Designing a nanobody against a GreA/GreB family elongation factor

How can a binder grip a surface of strands and loops where acidic side chains lie beside nonpolar ones? Burying a carboxylate without a partner is costly, while covering a nonpolar patch takes a close fit. This is the problem posed by our target, a GreA/GreB family elongation factor from Gammaproteobacteria.

Target sequence: MPTLNIIADTPADQERVFFSAWVLLENDKGEELLYRIMGADEFEMDKRYISLDSPLAQALLKKTFADQVQIRNEFQEIQYTVVDIQYGTEFIAD

Starting nanobody: QVQLVESGGGLVQAGGSLRLSCAASGSKEKPKYEGWYRQAPGKQRELVAAIISDRRENYADSVKGRFTLSRDNAKNTVYLQMNSLKPEDTAVYYCNVKERHHYWGQGTQVTVSS

This is the structural model for those sequences.
């Protein structure tokens, strides 16, 4: 399966962040950011996709609504709040 | 538009108690989460406690056992009972609700003196 993207089973707990989740985040400036956690072969298909192995995706795994994550390097730290989690081909913005 | 009105803040001595209220008006949808964050001067805003999907309560480690969430669905109001307050609980407490949109209250000051 050299080019097949292996999709993990649909999660039983869709209130937590797993592979393929759309995750709506709010940063510490109040700005909302929308991402979908996808595989390395898929993340270039959409600007909103982030790789599962990226630092942000790894920090988000198993998080739920209202949880906070921090992404840090030696120069800055950005805090995000998990505002929404959805599964499906598209994120339903109201 | 949802409007959030916090109340119940104030000055209290260490070991005392306060109950914060967050009344939501204009809401027609079941929230994905609702709860409380707090921010002390010079610090980032941190989660204190939230009710997730009207079922699961999540508390910050620093407040577990001392703070309790509750809700009055008829009044569309969330309460935060804060017992055994410590000076480090001093902060502005913000009500936060996610329905279709993400709403913040204006904040209520809690000051715990030693």
């Amino acid at each position: 399966m050299p080019t097949l993207n292996i999709i993990a089973d649909t999660p039983a707990d869709q209130e937590r962040v797993f592979f393929s989740a759309w995750v709506l985040l709010e940063n510490d400036k109040g700005e909302e950011l929308l991402y979908r956690i996808m595989g390395a072969d898929e993340f270039e298909m959409d600007k909103r996709y982030i790789s599962l192995d990226s630092p942000l995706a790894q920090a988000l795994l198993k998080k739920t609504f209202a949880d906070q994550v921090q992404i840090r390097n030696e120069f800055q730290e950005i805090q995000y709040t998990v505002v929404d989690i959805q599964y499906g081909t598209e994120f339903i913005a109201d | 538009q949802v409007q959030l009105v916090e109340s119940g803040g104030g000055l209290v001595q260490a070991g005392g108690s306060l109950r914060l209220s967050c009344a939501a008006s204009g809401s027609k949808e079941k929230p994905k989460y609702e709860g409380w964050y707090r921010q002390a001067p010079g610090k980032q805003r941190e989660l204190v406690a939230a009710i997730i999907s009207d079922r699961r309560e999540n508390y910050a480690d620093s407040v577990k056992g001392r703070f309790t969430l509750s809700r009055d669905n008829a009044k569309n109001t969330v309460y935060l009972q804060m017992n055994s307050l410590k000076p480090e609980d001093t902060a502005v407490y913000y009500c936060n609700v996610k329905e279709r949109h993400h709403y913040w209250g204006q904040g209520t000051q809690v000051t715990v003196s030693s």

All structures here are computed, and effects on binding are predicted from them, never measured. Residues are numbered sequentially along each chain, without an antibody numbering scheme. Each round mutates the best design so far and is compared with it.

1. Does I52P, in CDR2, improve affinity? No, predicted affinity drops. Isoleucine rests against the target's F65, whereas the proline variant has no reliable pose. Proline may distort the loop, and we keep isoleucine.

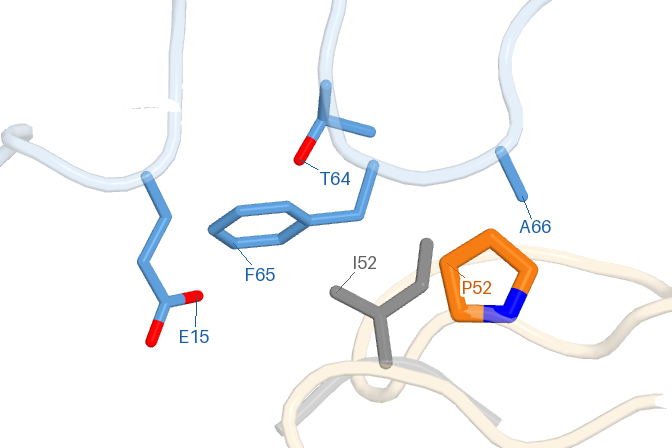
I52P near target E15, T64, F65 and A66, with the old side chain gray, the new one orange and target residues blue. Throughout, dashed lines are the polar contacts of just the one model drawn; only those that persist from model to model count as bonds in the text.

2. What does K98R, in CDR3, do to complex formation? It is predicted to change little. Lysine lies against target V83 and D84. Arginine retains V83 and forms salt bridges with target E32 and D84, while binder R45 gains a backbone hydrogen bond to target Q79. The extra contacts bring no clear benefit, so lysine stays.

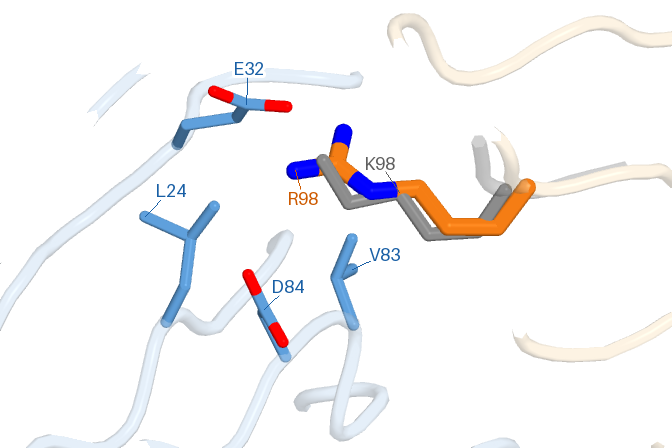
K98R with target L24, E32, V83 and D84.

3. Can we make S53Y, in CDR2, without losing binding? No, binding is expected to drop. Serine hydrogen-bonds to target E15, but with tyrosine the model cannot place the binder with confidence. The ring may be too bulky here, and serine remains.

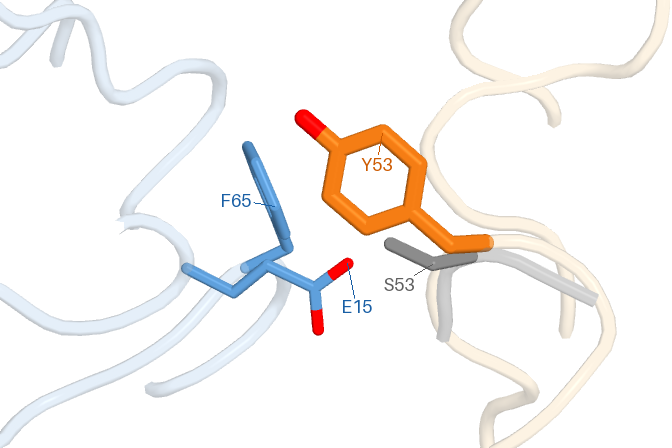
S53Y laid onto the earlier pose, with target E15 and F65.

4. Does R55K, in CDR2, favour binding or disfavour it? Neither, the prediction suggests. Arginine forms a salt bridge with target E15, while lysine makes no lasting contact. That bridge seems to contribute little, though with nothing gained we retain arginine.

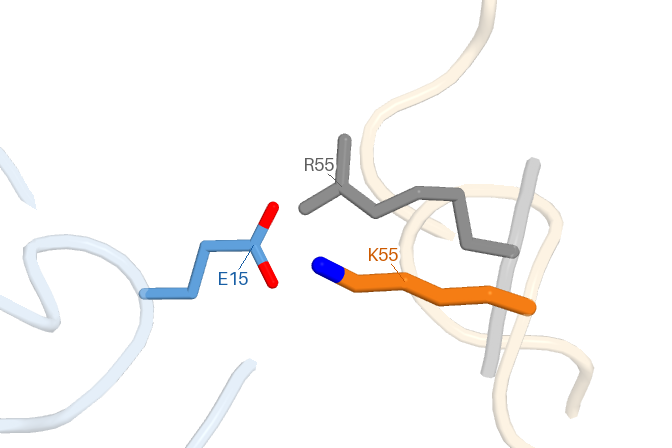
R55K with target E15.

5. Does A50H, in CDR2, raise affinity? No, computed affinity falls. Alanine only grazes target A66, and histidine leaves the pose uncertain. There may be too little room for a ring, so alanine stays.

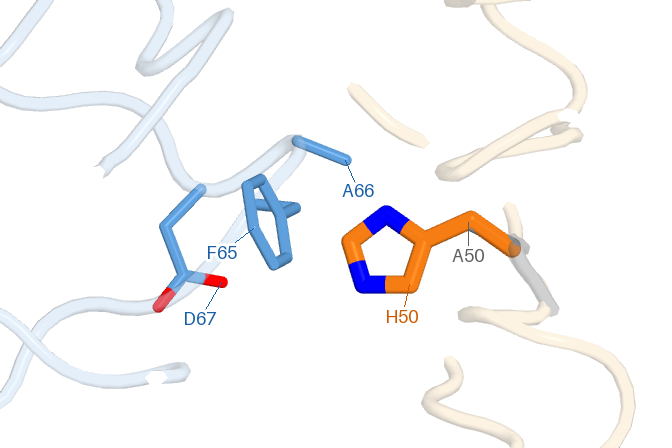
A50H laid onto the earlier pose, with target F65, A66 and D67.

6. How does K32L, in CDR1, affect complex formation? The complex is predicted to be disfavoured. Lysine contacts target F65 and forms a salt bridge with D84, while leucine yields no dependable pose. An uncharged, branched side chain probably suits this acidic neighbourhood poorly, and we keep lysine.

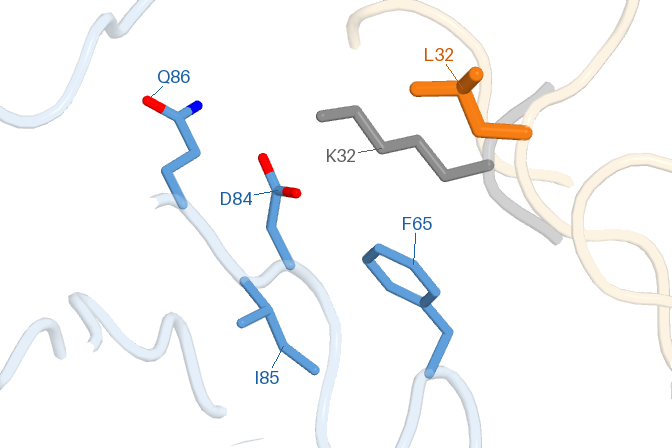
K32L laid onto the earlier pose, with target F65, D84, I85 and Q86.

7. Can we introduce I52R, in CDR2, without weakening binding? Yes, binding is predicted to improve. Arginine lies against target F65, as isoleucine does, but the pose shifts. Binder A50, R56 and N58 gain contacts with target F65, E15 and T64 respectively, while binder K32 loses F65 and its bridge to D84. The gain may come from this closer seating of CDR2, with a positive charge suited to the acidic surface. I52R is carried forward.

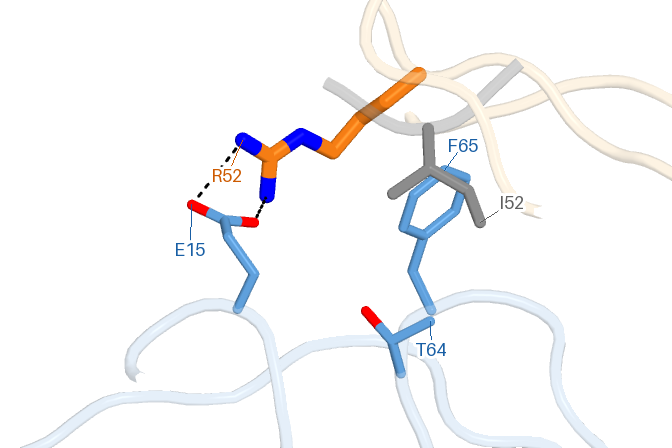
I52R with target E15, T64 and F65.

8. Does N58M, in CDR2, help binding or hinder it? It is predicted to hinder it. Asparagine touches target T64 and F65 and hydrogen-bonds to both D67 and the backbone of F65. Methionine cannot replace those bonds and keeps only the F65 contact, in a different pose. Asparagine stays.

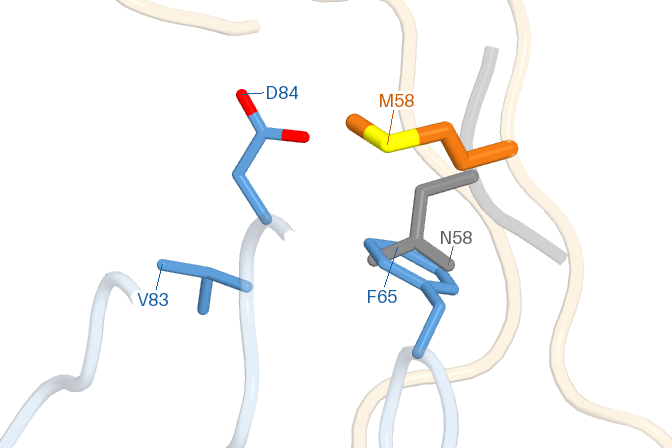
N58M, with the old binder laid onto the new pose, near target F65, V83 and D84.

9. Does K98D, in CDR3, improve affinity? No, predicted affinity drops sharply. Lysine now forms salt bridges with target E26 and E32 and rests on V83. Aspartate gives no trustworthy pose, probably because those glutamates repel it. Since arginine is tolerated in round 2, positive charge appears to be what matters. We keep lysine.

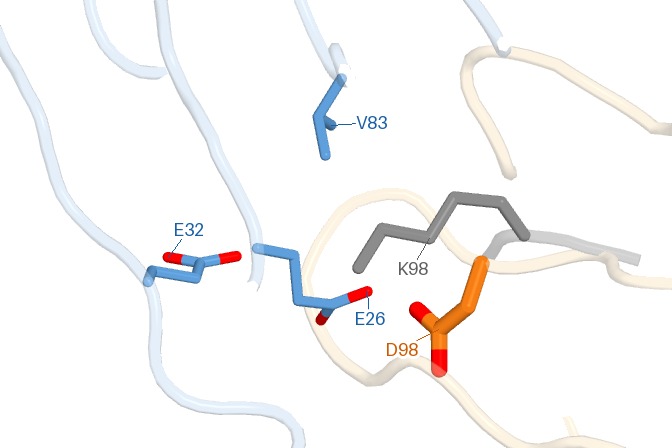
K98D with target E26, E32 and V83.

10. What is the effect of N58S, in CDR2, on complex formation? It is predicted to be unfavourable. Serine keeps the contact and backbone hydrogen bond with target F65 but loses T64 and D67. Binder Y33 also loses target A66, and binder K98 loses V83. Alongside round 8, this suggests that the position needs both the reach and the polarity of asparagine, which remains.

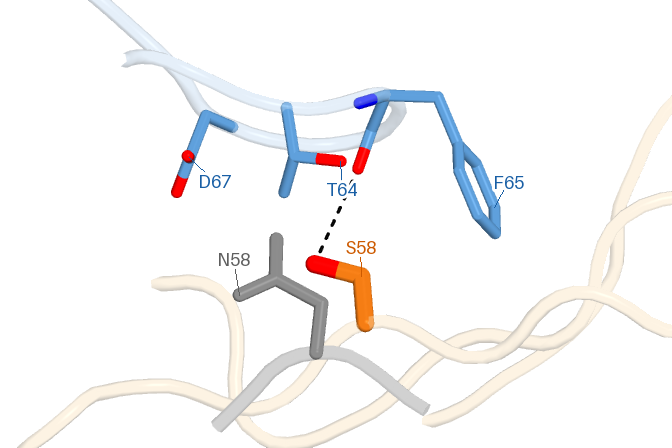
N58S with target T64, F65 and D67.

11. Can we make Y33V, in CDR1, at no cost to binding? No, modelled binding weakens. Tyrosine spans target F65, A66 and V83, whereas valine reaches only F65. Valine seems too small to cover this nonpolar patch and is set aside.

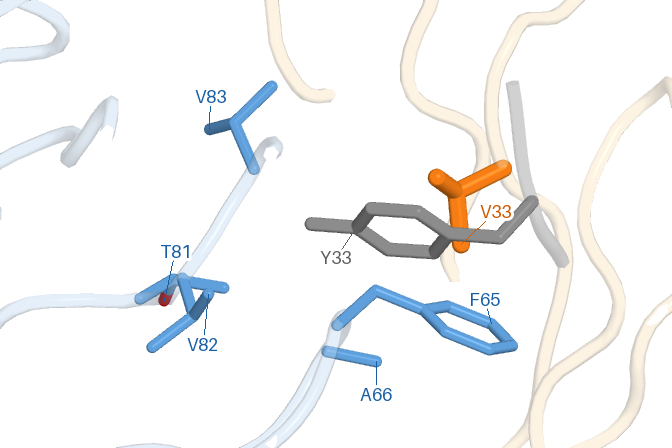
Y33V with target F65, A66, T81, V82 and V83.

12. Does I51P, in CDR2, favour or disfavour binding? It strongly disfavours it in the prediction. Isoleucine only brushes target F65, so lost contact hardly explains why the proline variant lacks a credible pose. Proline has no backbone NH and may disrupt the structure supporting CDR2. Isoleucine stays.

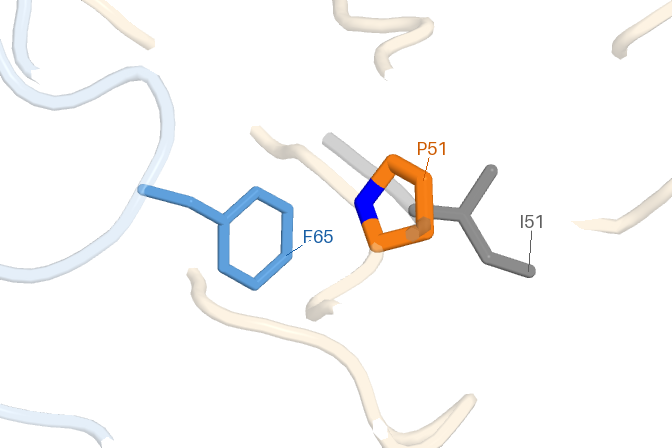
I51P laid onto the earlier pose, with target F65.

13. Does Y33S, in CDR1, increase affinity? No, computed affinity falls steeply. Tyrosine covers target F65, A66 and V83, but serine produces no settled pose. Small and polar, it presumably serves this patch even less well than valine, and we discard it.

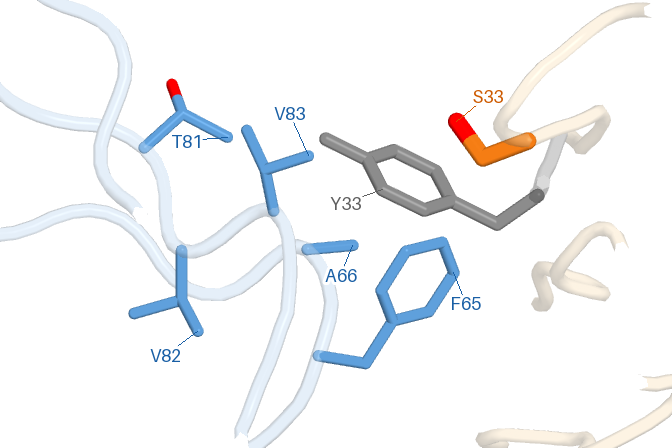
Y33S with target F65, A66, T81, V82 and V83.

14. How does K32R, in CDR1, change complex formation? It is predicted to leave it about the same. Lysine now touches only target V83. Arginine keeps that contact and adds salt bridges with target D84 and D94, while binder K64 is no longer close to the like-charged target R16. Exposed salt bridges may barely repay the cost of displacing water. Lysine remains.

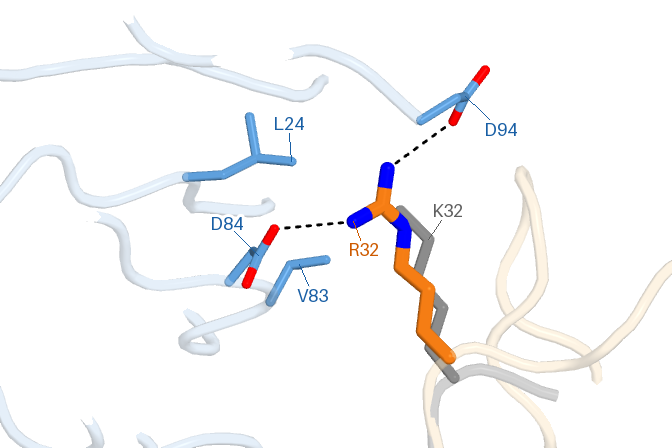
K32R with target L24, V83, D84 and D94.

15. Can we make H102L, in CDR3, without sacrificing binding? Yes, binding is expected to improve. Histidine lies against target E26. Leucine keeps that contact, reaches target T81 and hydrogen-bonds to E26 through its own backbone. Binder K32 also regains its bridge to target D84, and binder K64 no longer sits near target R16. Leucine probably seats the loop more snugly, and H102L is carried forward.

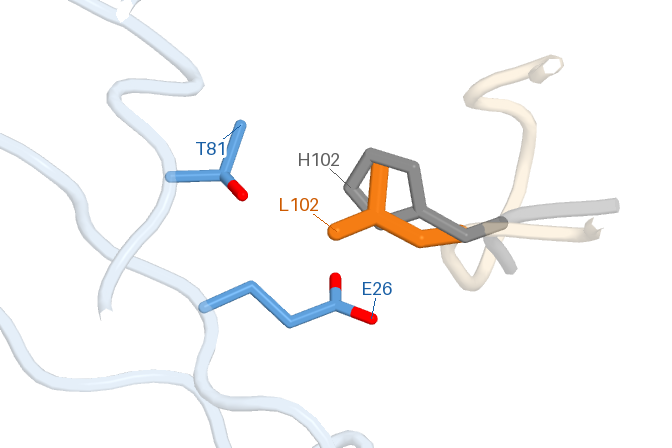
H102L with target E26 and T81.

16. Does H101G, in CDR3, help or hurt binding? Neither, by the prediction. Histidine just skims target E26 and G30, and glycine has no persistent contact. The side chain seems dispensable, but removing it gains nothing, so it stays.

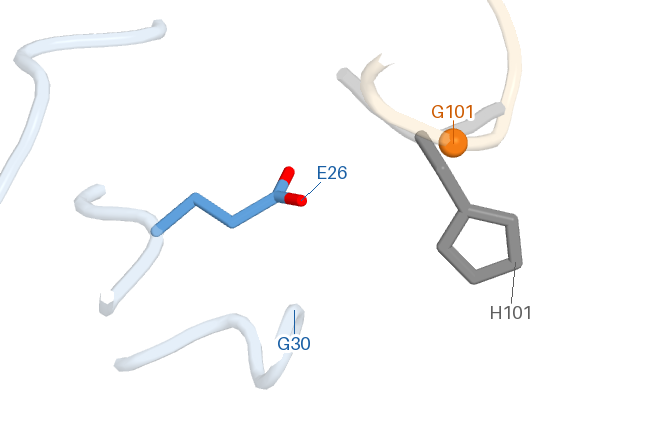
H101G with target E26 and G30.

17. Does Y33F, in CDR1, improve affinity? Yes, predicted affinity improves. Tyrosine by now touches only target F65 and A66, and phenylalanine reaches V83 as well. Given rounds 11 and 13, a large ring seems useful here, and shedding the hydroxyl may let it settle better on the nonpolar patch. Y33F is kept.

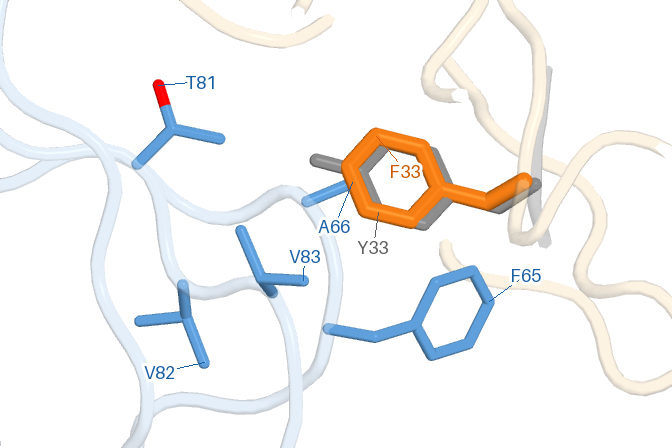
Y33F with target F65, A66, T81, V82 and V83.

The best design overall is Y33F/I52R/H102L. It is predicted to bind far better than the starting nanobody, and its interface is modelled with confidence.

Final sequence: QVQLVESGGGLVQAGGSLRLSCAASGSKEKPKFEGWYRQAPGKQRELVAAIRSDRRENYADSVKGRFTLSRDNAKNTVYLQMNSLKPEDTAVYYCNVKERHLYWGQGTQVTVSS

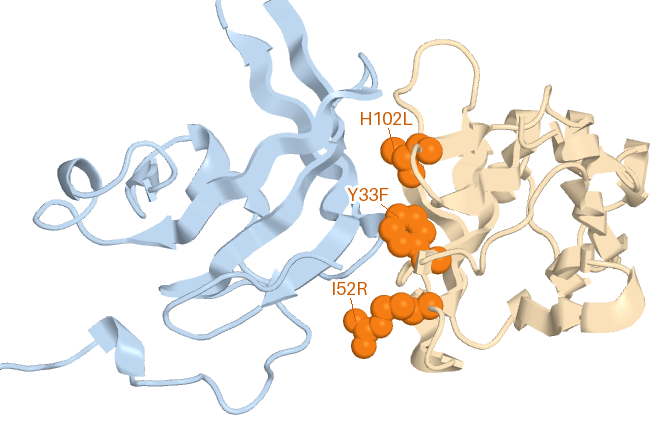
The final complex, with the target pale blue, the binder pale orange and the side chains that differ from the start as orange spheres.

What does this target want from a binder? The predictions favour nonpolar cover at the centre: phenylalanine at binder position 33 over target F65, A66 and V83, and leucine at 102 against T81 and E26. Around these they favour positive side chains. In the final model, binder K98 pairs with target E26 and E32, binder K32 with D84 and D94, and binder R52 with E15 while lying on F65. Arginine serves about as well as lysine at 32 and 98.

Asparagine is preferred at binder position 58, where it bonds to both target D67 and the F65 backbone. Binder framework residues Y37, Q44, R45 and L47 also contact target A66 to Q68, Q70 and Q79, though their importance is untested.

The predictions argue against negative charge at binder position 98, leucine at 32, small side chains at 33, methionine or serine at 58, bulky rings at 50 or 53, and proline at 51 or 52. They also suggest that an extra salt bridge does not by itself make a better design.